Target, an HNH endonuclease domain-containing protein from Pseudomonas: MPTALSQIDQKNHESLKELGAGDNKFWNTKHSDHAALVATFRSEVKRYYWERQSRRCCYCSKELDESKAAYDAEHIIPKNIFPQFMFDLANLSVACKTCNGVKKNKSVLSSKLLKKEVPRLSSDYTIVHPHLDEWGDYFSYDSIRRIISLDSDGKGAKTIEMCGINYLNAARLADYFLPADYSDIQSALEGFFRVKSRGWKLKYLDILEGLVVDLNYEPARNILGALRDEI

Starting design, an 82-residue minibinder: MRRRLRRIVDRILRRYFTPDFQEEMERTGNSDYVALRRVYDAMRWLLENPPDDEDEFVDIARNLRRIAFRLIRRIERAIRRQ

Modelled complex:
């Protein structure tokens, strides 16, 4: 259960909830009467959830640097869809920039019905929920260190699709292709993870093999072999 | 996006896959050229077999273009150093 914030009293918190409900852009307000209060709220929420989440992104579990530029306050249910949840602590967490950017304003709710309160059941959400679910119940690491879903068509798989997990997997795998200029390999891996058809996955494998044709490097071939096996 | 992708594919074909350019790249064994051909083939396949989902088409086209342009820049740099 979210607790009261130490820097924001209850009266001010309720005022923010009312103002946010009336304006889906209020989170970034520059209005002189409110901007300082919103900035204080954002800063405290970011610190609170950063610590509560063990300094990790709520979706991909990558470590988040203490610098506030390294992560965002995350609206689990997007503020564009349900602005009344903008300042609700049950709807807030912290995420890395990639997960926040990839998720955008996409719906995470199982039902399209109008909501009066932040839904409280794991089954109300199509993705793995930062507060209602345990990360380790939905994800694991495979033999090549990728984050994989333990379910095939459930919330784990949906989270990989909707958030930045595929980008993180591509970046981590591309590191095995050090030396310099692995950015082409990372881009091709991102493509491989994003396409759905067998035909397109095979096209991206062809590209990857061309990018590494001069590399006689066993880890790179093991990664390509594992990717080919999963098609 | 399709017209833009067709123009890119045509430009790549006309500039990098002429007989003279191919012969030179095969002689030098440039590995970026091998990858560029595979990216080009994937772009052509995308145009010939477009997915029904327009967002998927755009995503693949942008990704392939990014890879192609990086390869082209490296190939062009290698030529200038000769």
């Amino acid at each position: 259960m979210p607790t009261a914030l130490s820097q924001i009293d209850q009266k001010n918190h309720e005022s923010l909830k009312e103002l946010g409900a009336g304006d889906n852009k209020f989170w970034n307000t520059k209005h002189s009467d409110h901007a300082a209060l919103v900035a204080t709220f954002r800063s405290e929420v970011k610190r609170y959830y950063w610590e509560r989440q063990s300094r990790r992104c709520c979706y991909c579990s990558k470590e988040l640097d203490e610098s506030k530029a390294a992560y965002d306050a995350e609206h689990i249910i997007p503020k564009n869809i349900f602005p009344q949840f903008m300042f609700d602590l049950a709807n807030l967490s912290v995420a890395c920039k990639t997960c926040n950017g990839v998720k955008k304003n996409k719906s995470v709710l199982s039902s399209k019905l109008l909501k009066k309160e932040v839904p409280r059941l794991s089954s109300d959400y199509t993705i793995v929920h930062p507060h209602l679910d345990e990360w380790g119940d939905y994800f694991s690491y495979d033999s090549i260190r990728r984050i994989i879903s333990l379910d095939s068509d459930g919330k784990g798989a949906k989270t990989i699709e909707m958030c930045g997990i595929n980008y993180l997997n591509a970046a981590r795998l591309a590191d095995y292709f050090l030396p310099a200029d692995y950015s082409d390999i990372q881009s091709a891996l991102e493509g491989f993870f994003r396409v759905k058809s067998r035909g397109w996955k095979l096209k991206y494998l062809d590209i990857l093999e061309g990018l590494v044709v001069d590399l006689n490097y066993e880890p790179a071939r093991n990664i390509l072999g594992a990717l080919r096996d999963e098609i | 996006m399709r017209r833009r992708l067709r123009r890119i594919v045509d430009r790549i074909l006309r500039r990098y896959f002429t007989p003279d350019f191919q012969e030179e790249m095969e002689r030098t064994g440039n590995s970026d050229y091998v990858a560029l051909r595979r990216v080009y083939d994937a772009m052509r396949w995308l145009l010939e077999n477009p997915p029904d989902d327009e967002d998927e088409f755009v995503d693949i086209a942008r990704n392939l273009r990014r890879i192609a342009f990086r390869l082209i820049r490296r190939i062009e740099r290698a030529i200038r150093r000769q």

The site was a largely helical stretch of the target, from D181 to D214. Binder helix 3 lay along target W200, K203, I207 and G210, while helix 4 ran from target R194 past Y204 to D184. Below, residues numbered above 180 are the target's and all others are the binder's. Nothing here was measured: every structure and every effect on binding was predicted.

The first design was N63A + I67Y. N63 had hydrogen-bonded to Y204 and the S187 backbone, and I67 had rested on S187 and A188. The modeled complex suggested that the pair greatly loosened binding versus the start, which remained the running best. No reliable pose emerged. Alanine cannot make those side-chain bonds and tyrosine may have been too bulky, so either swap could have been responsible.

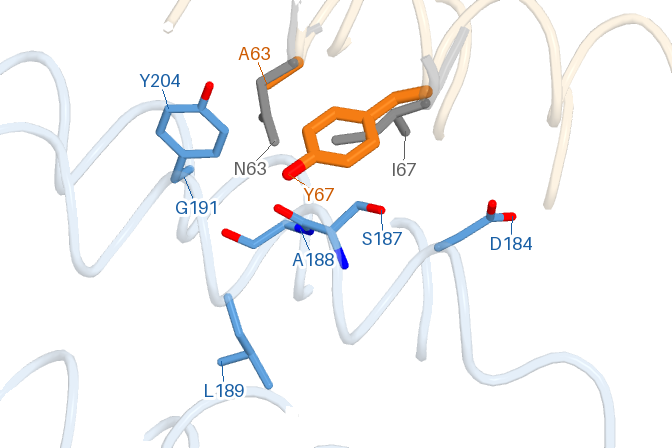
N63A + I67Y laid onto the earlier pose near target S187, A188 and Y204, with old side chains gray, new ones orange and target residues blue. Dashes in these pictures mark polar contacts in a single prediction; the text follows the consensus of the predictions, so the two can differ.

R70E + L71F changed an arginine that hydrogen-bonded to S183 and leaned on D184, and a leucine that only grazed D184 and L211. In this model, the swaps appeared to leave the binder worse at binding. Its placement was uncertain, but a glutamate beside acidic D184 would plausibly be repelled, and the larger ring may also have interfered.

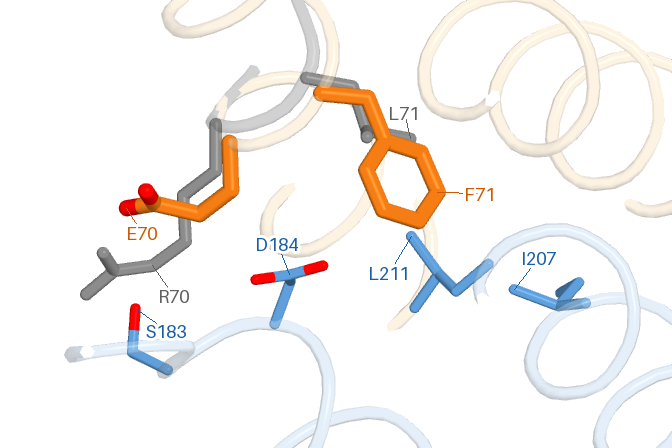
R70E + L71F with target S183, D184, I207 and L211.

N63W + L64Y replaced the hydrogen-bonding asparagine and a leucine nestled against W200 and Y204. Relative to the running best, this design was predicted to bind far worse. The model could not place it with confidence, perhaps because two large rings did not fit beside the target's own aromatics.

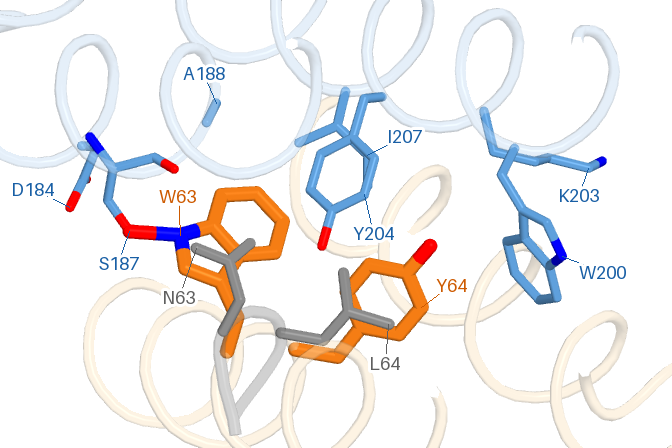
N63W + L64Y near target S187, W200, Y204 and I207.

I60H altered an isoleucine that touched V195 and W200. The modeled complex suggested that it loosened binding versus the running best. New contacts could not be assigned, but polar histidine likely suited this greasy patch less well than isoleucine.

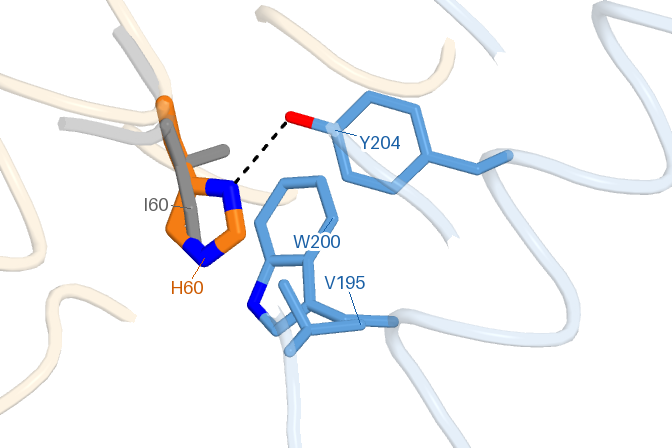
I60H with target V195, W200 and Y204.

S31H + W45F lay on helix 3, where S31 had hydrogen-bonded to D214 and W45 had covered G199, W200 and K203. In this model, the pair appeared to leave the binder better at binding, and it became the running best. H31 settled against V213, while F45 kept W200 and K203. Histidine may have fitted the target's loop better and a smaller ring may have sufficed at 45, though the two effects were not separated.

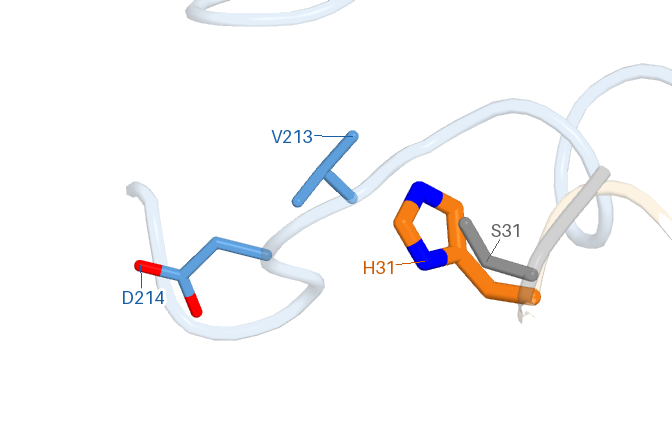
S31H beside target V213 and D214.

A35F enlarged an alanine that had sat against G210 and L211 in the starting complex. Relative to the running best, it was expected to bind far worse. No dependable pose was found. Glycine lets a neighboring helix approach closely, which likely left no room for a rigid ring.

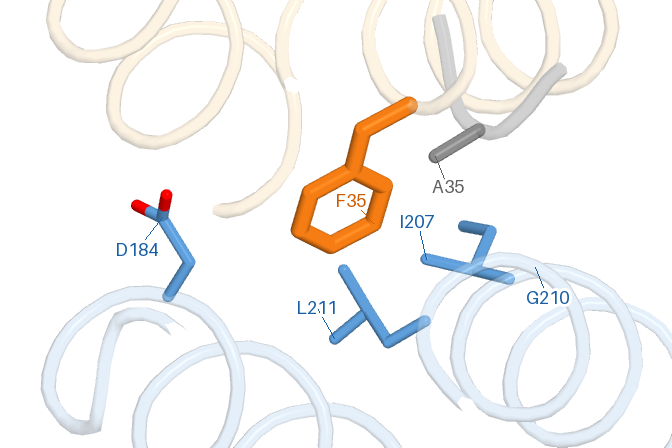
A35F with target D184, I207, G210 and L211.

F45L + N63H exchanged the ring lying on W200 and K203 and the asparagine bonded to S187 and Y204. The modeled complex suggested much looser binding than for the running best. The interface was unresolved. Histidine may have missed asparagine's bonding geometry, and leucine may have covered W200 less well.

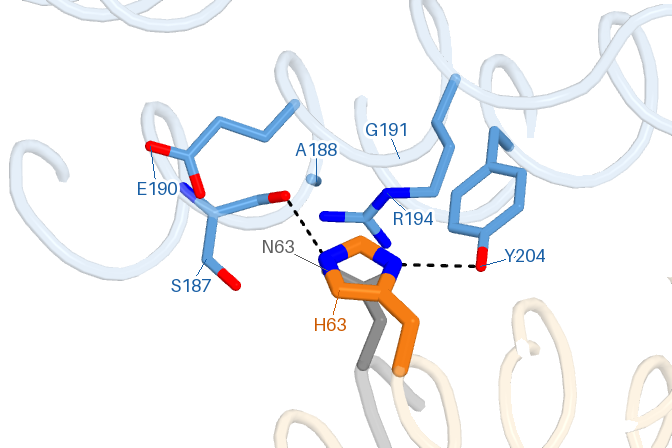
N63H among target S187, E190, R194 and Y204.

A42L extended an alanine that touched W200. In this model, the swap appeared to leave the binder far worse at binding. L42 reached W200, K203 and I207, but R38 lost its packing against D206 and I207, and L64 came away from W200. The leucine seemingly acted as a wedge, gaining contacts of its own at the expense of the wider interface.

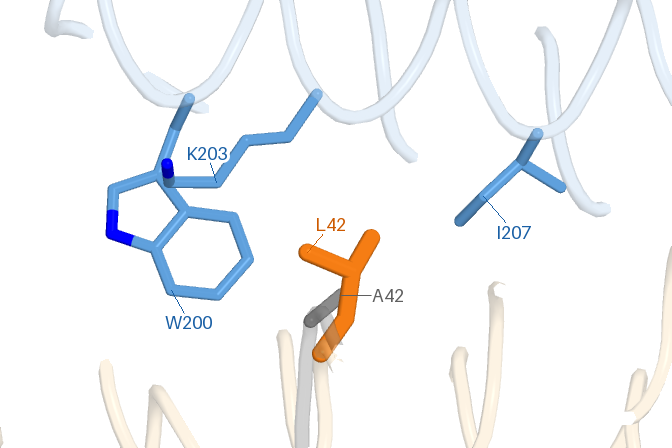
A42L against target W200, K203 and I207.

D59A removed an aspartate that lay against R194 and formed a salt bridge with it. Relative to the running best, it was predicted to bind about the same, and it was not kept. A59 still touched R194. The bridge may have been worth little, as often happens when water competes for both charges.

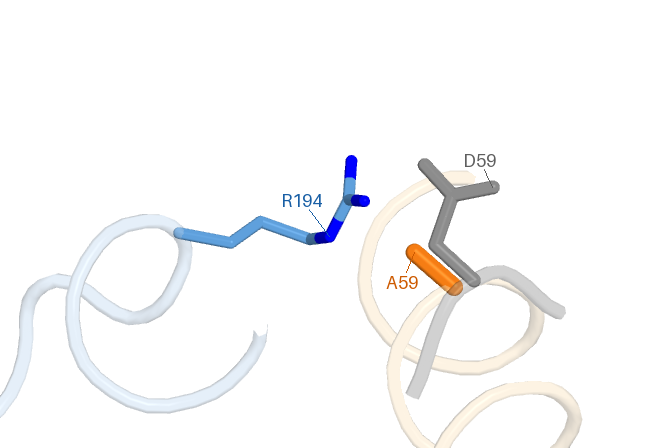
D59A beside target R194.

H31S + I79A reverted the histidine resting on V213 and trimmed an isoleucine with no steady partner on the target. The modeled complex suggested that this loosened binding versus the running best. S31 regained its bond to D214, while a salt bridge between binder R66 and target E190 disappeared. This was consistent with a preference for histidine at 31, although I79A could have contributed indirectly.

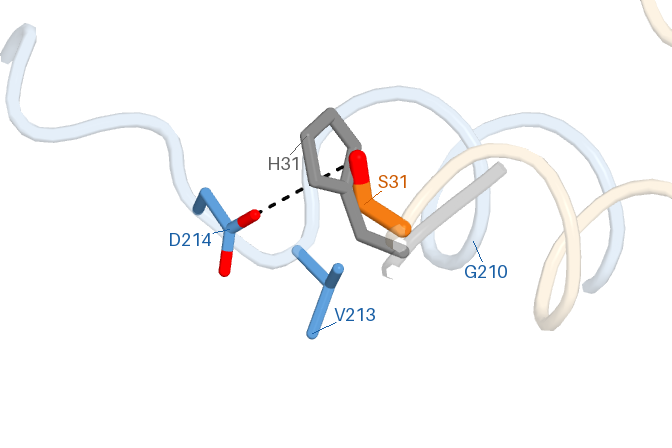
H31S with target G210, V213 and D214.

N63M changed only the asparagine linked to Y204 and the S187 backbone. In this model, it appeared to leave the binder far worse at binding, without a trustworthy pose. With no accompanying swap, the loss belonged to position 63. Methionine can pack but cannot replace an amide's hydrogen bonds, so those bonds likely mattered.

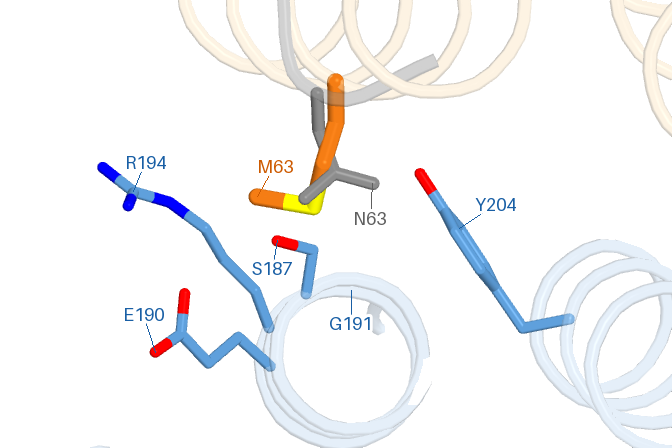
N63M near target S187, G191 and Y204.

V39P + N63H replaced the valine touching I207, together with that same asparagine. Relative to the running best, the pair was computed to bind far worse. Its contacts could not be established. Proline tends to disrupt helices, which may have compounded the loss of the amide.

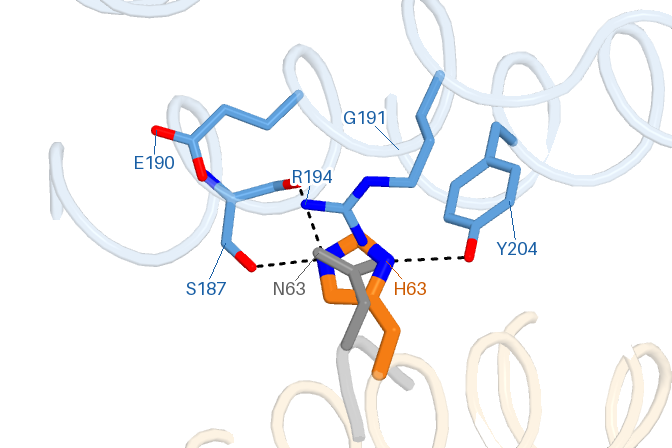
N63H with target S187, E190, G191, R194 and Y204.

F17M swapped a helix 1 residue that made no lasting contact with the target. The modeled complex suggested that it tightened binding, and it was carried into the running best. M17 also stayed off the target, although binder E56 now leaned on R194. A subtle repacking of the binder was possible, but the contacts did not establish a cause.

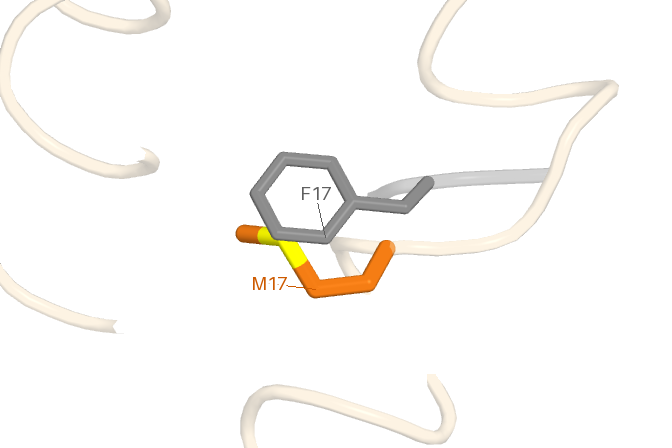
F17M, with no target residue near enough to be drawn.

H31T + R38H came next. In the running best, H31 now hydrogen-bonded to the G210 and V212 backbone and touched V212 and V213. R38 lay across D206, I207 and G210, holding D206 by a salt bridge and a backbone hydrogen bond. In this model, the swaps appeared to leave the binder far worse at binding. T31 touched V213 and bonded to D214, H38 merely rested on D206 and I207, and E56 left R194. The shorter side chains presumably could not reach their predecessors' polar partners.

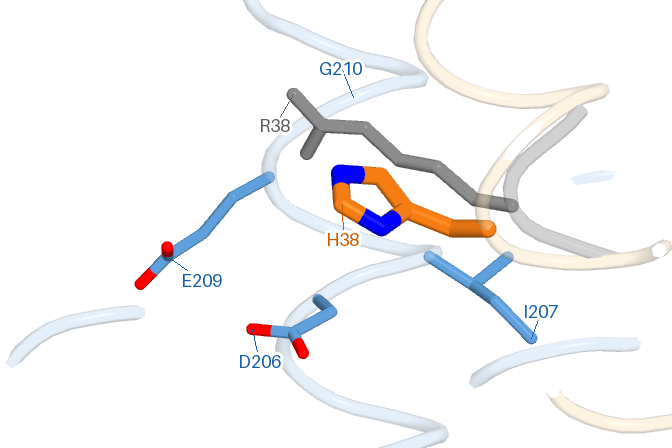
R38H with target D206, I207, E209 and G210.

L13E + D20A changed positions on helices 1 and 2, neither in steady contact with the target. Relative to the running best, this design was predicted to bind better, and it took over. Neither new residue engaged the target, and the contact of E56 with R194 was lost, so the interface did not explain the gain. An effect on the binder's own fold or charge distribution was conceivable.

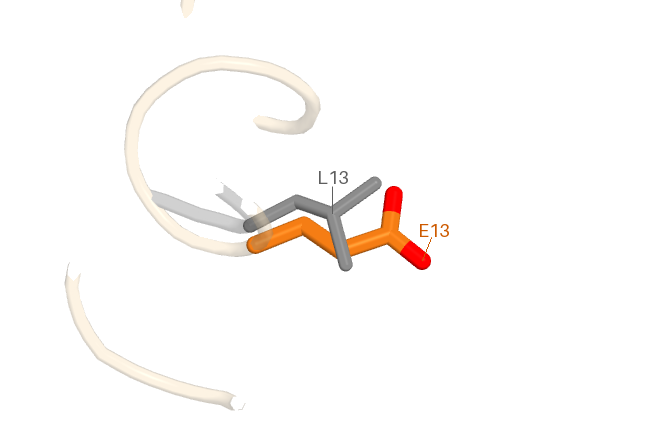
L13E, with no target residue close enough to show.

A35R + F45A replaced the alanine touching L211 and the ring on W200 and K203. The modeled complex suggested that the pair loosened binding versus the running best. R35 bonded to the G210 and L211 backbone and formed a salt bridge with D214, but H31 lost its backbone bonds and its packing on V212, and A45 kept only K203. Arginine may have displaced the histidine while alanine left W200 less covered.

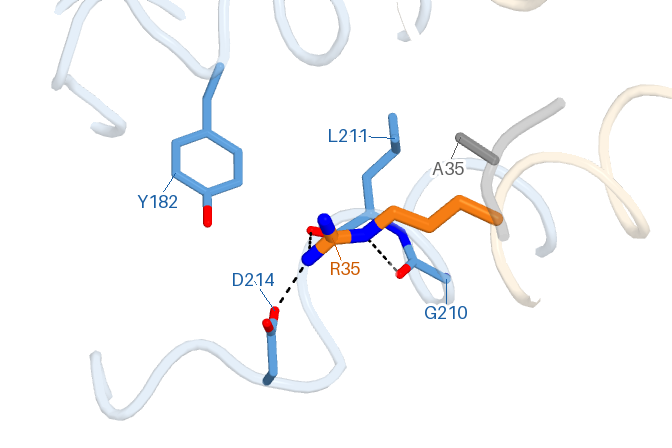
A35R with target Y182, G210, L211 and D214.

The best design overall carried L13E + F17M + D20A + S31H + W45F and was predicted to bind far better than the start, with a confidently modeled interface: MRRRLRRIVDRIERRYMTPAFQEEMERTGNHDYVALRRVYDAMRFLLENPPDDEDEFVDIARNLRRIAFRLIRRIERAIRRQ

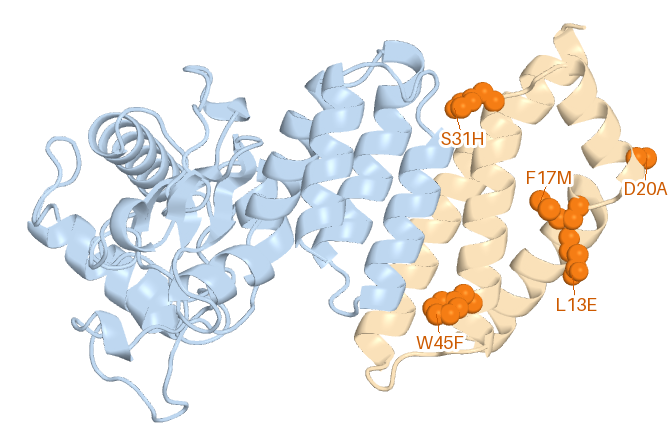
The whole final complex, with the target pale blue, the binder pale orange and side chains that differ from the start as orange spheres.

The predictions favored a binder that fitted closely over target W200, Y204 and I207, using hydrophobic V39, L46, I60 and L64 and an aromatic ring at 45. Alanine suited positions 35 and 42, where a single bulky swap brought a large predicted loss. Among polar residues, asparagine at 63 had the strongest support, bonding to Y204 and the S187 backbone. The favored design also had histidine at 31 against the target's loop, arginine at 38 on D206, and arginines at 70 and 74 by D184, though 31, 38 and 70 were varied only in pairs and 74 never.

The salt bridge at 59 appeared dispensable, and positions away from the interface offered predicted gains. The models argued against replacing N63, adding bulk where the helices approached closely, or putting a polar ring at 60, and, less directly, against an acid facing D184 or a proline within helix 3.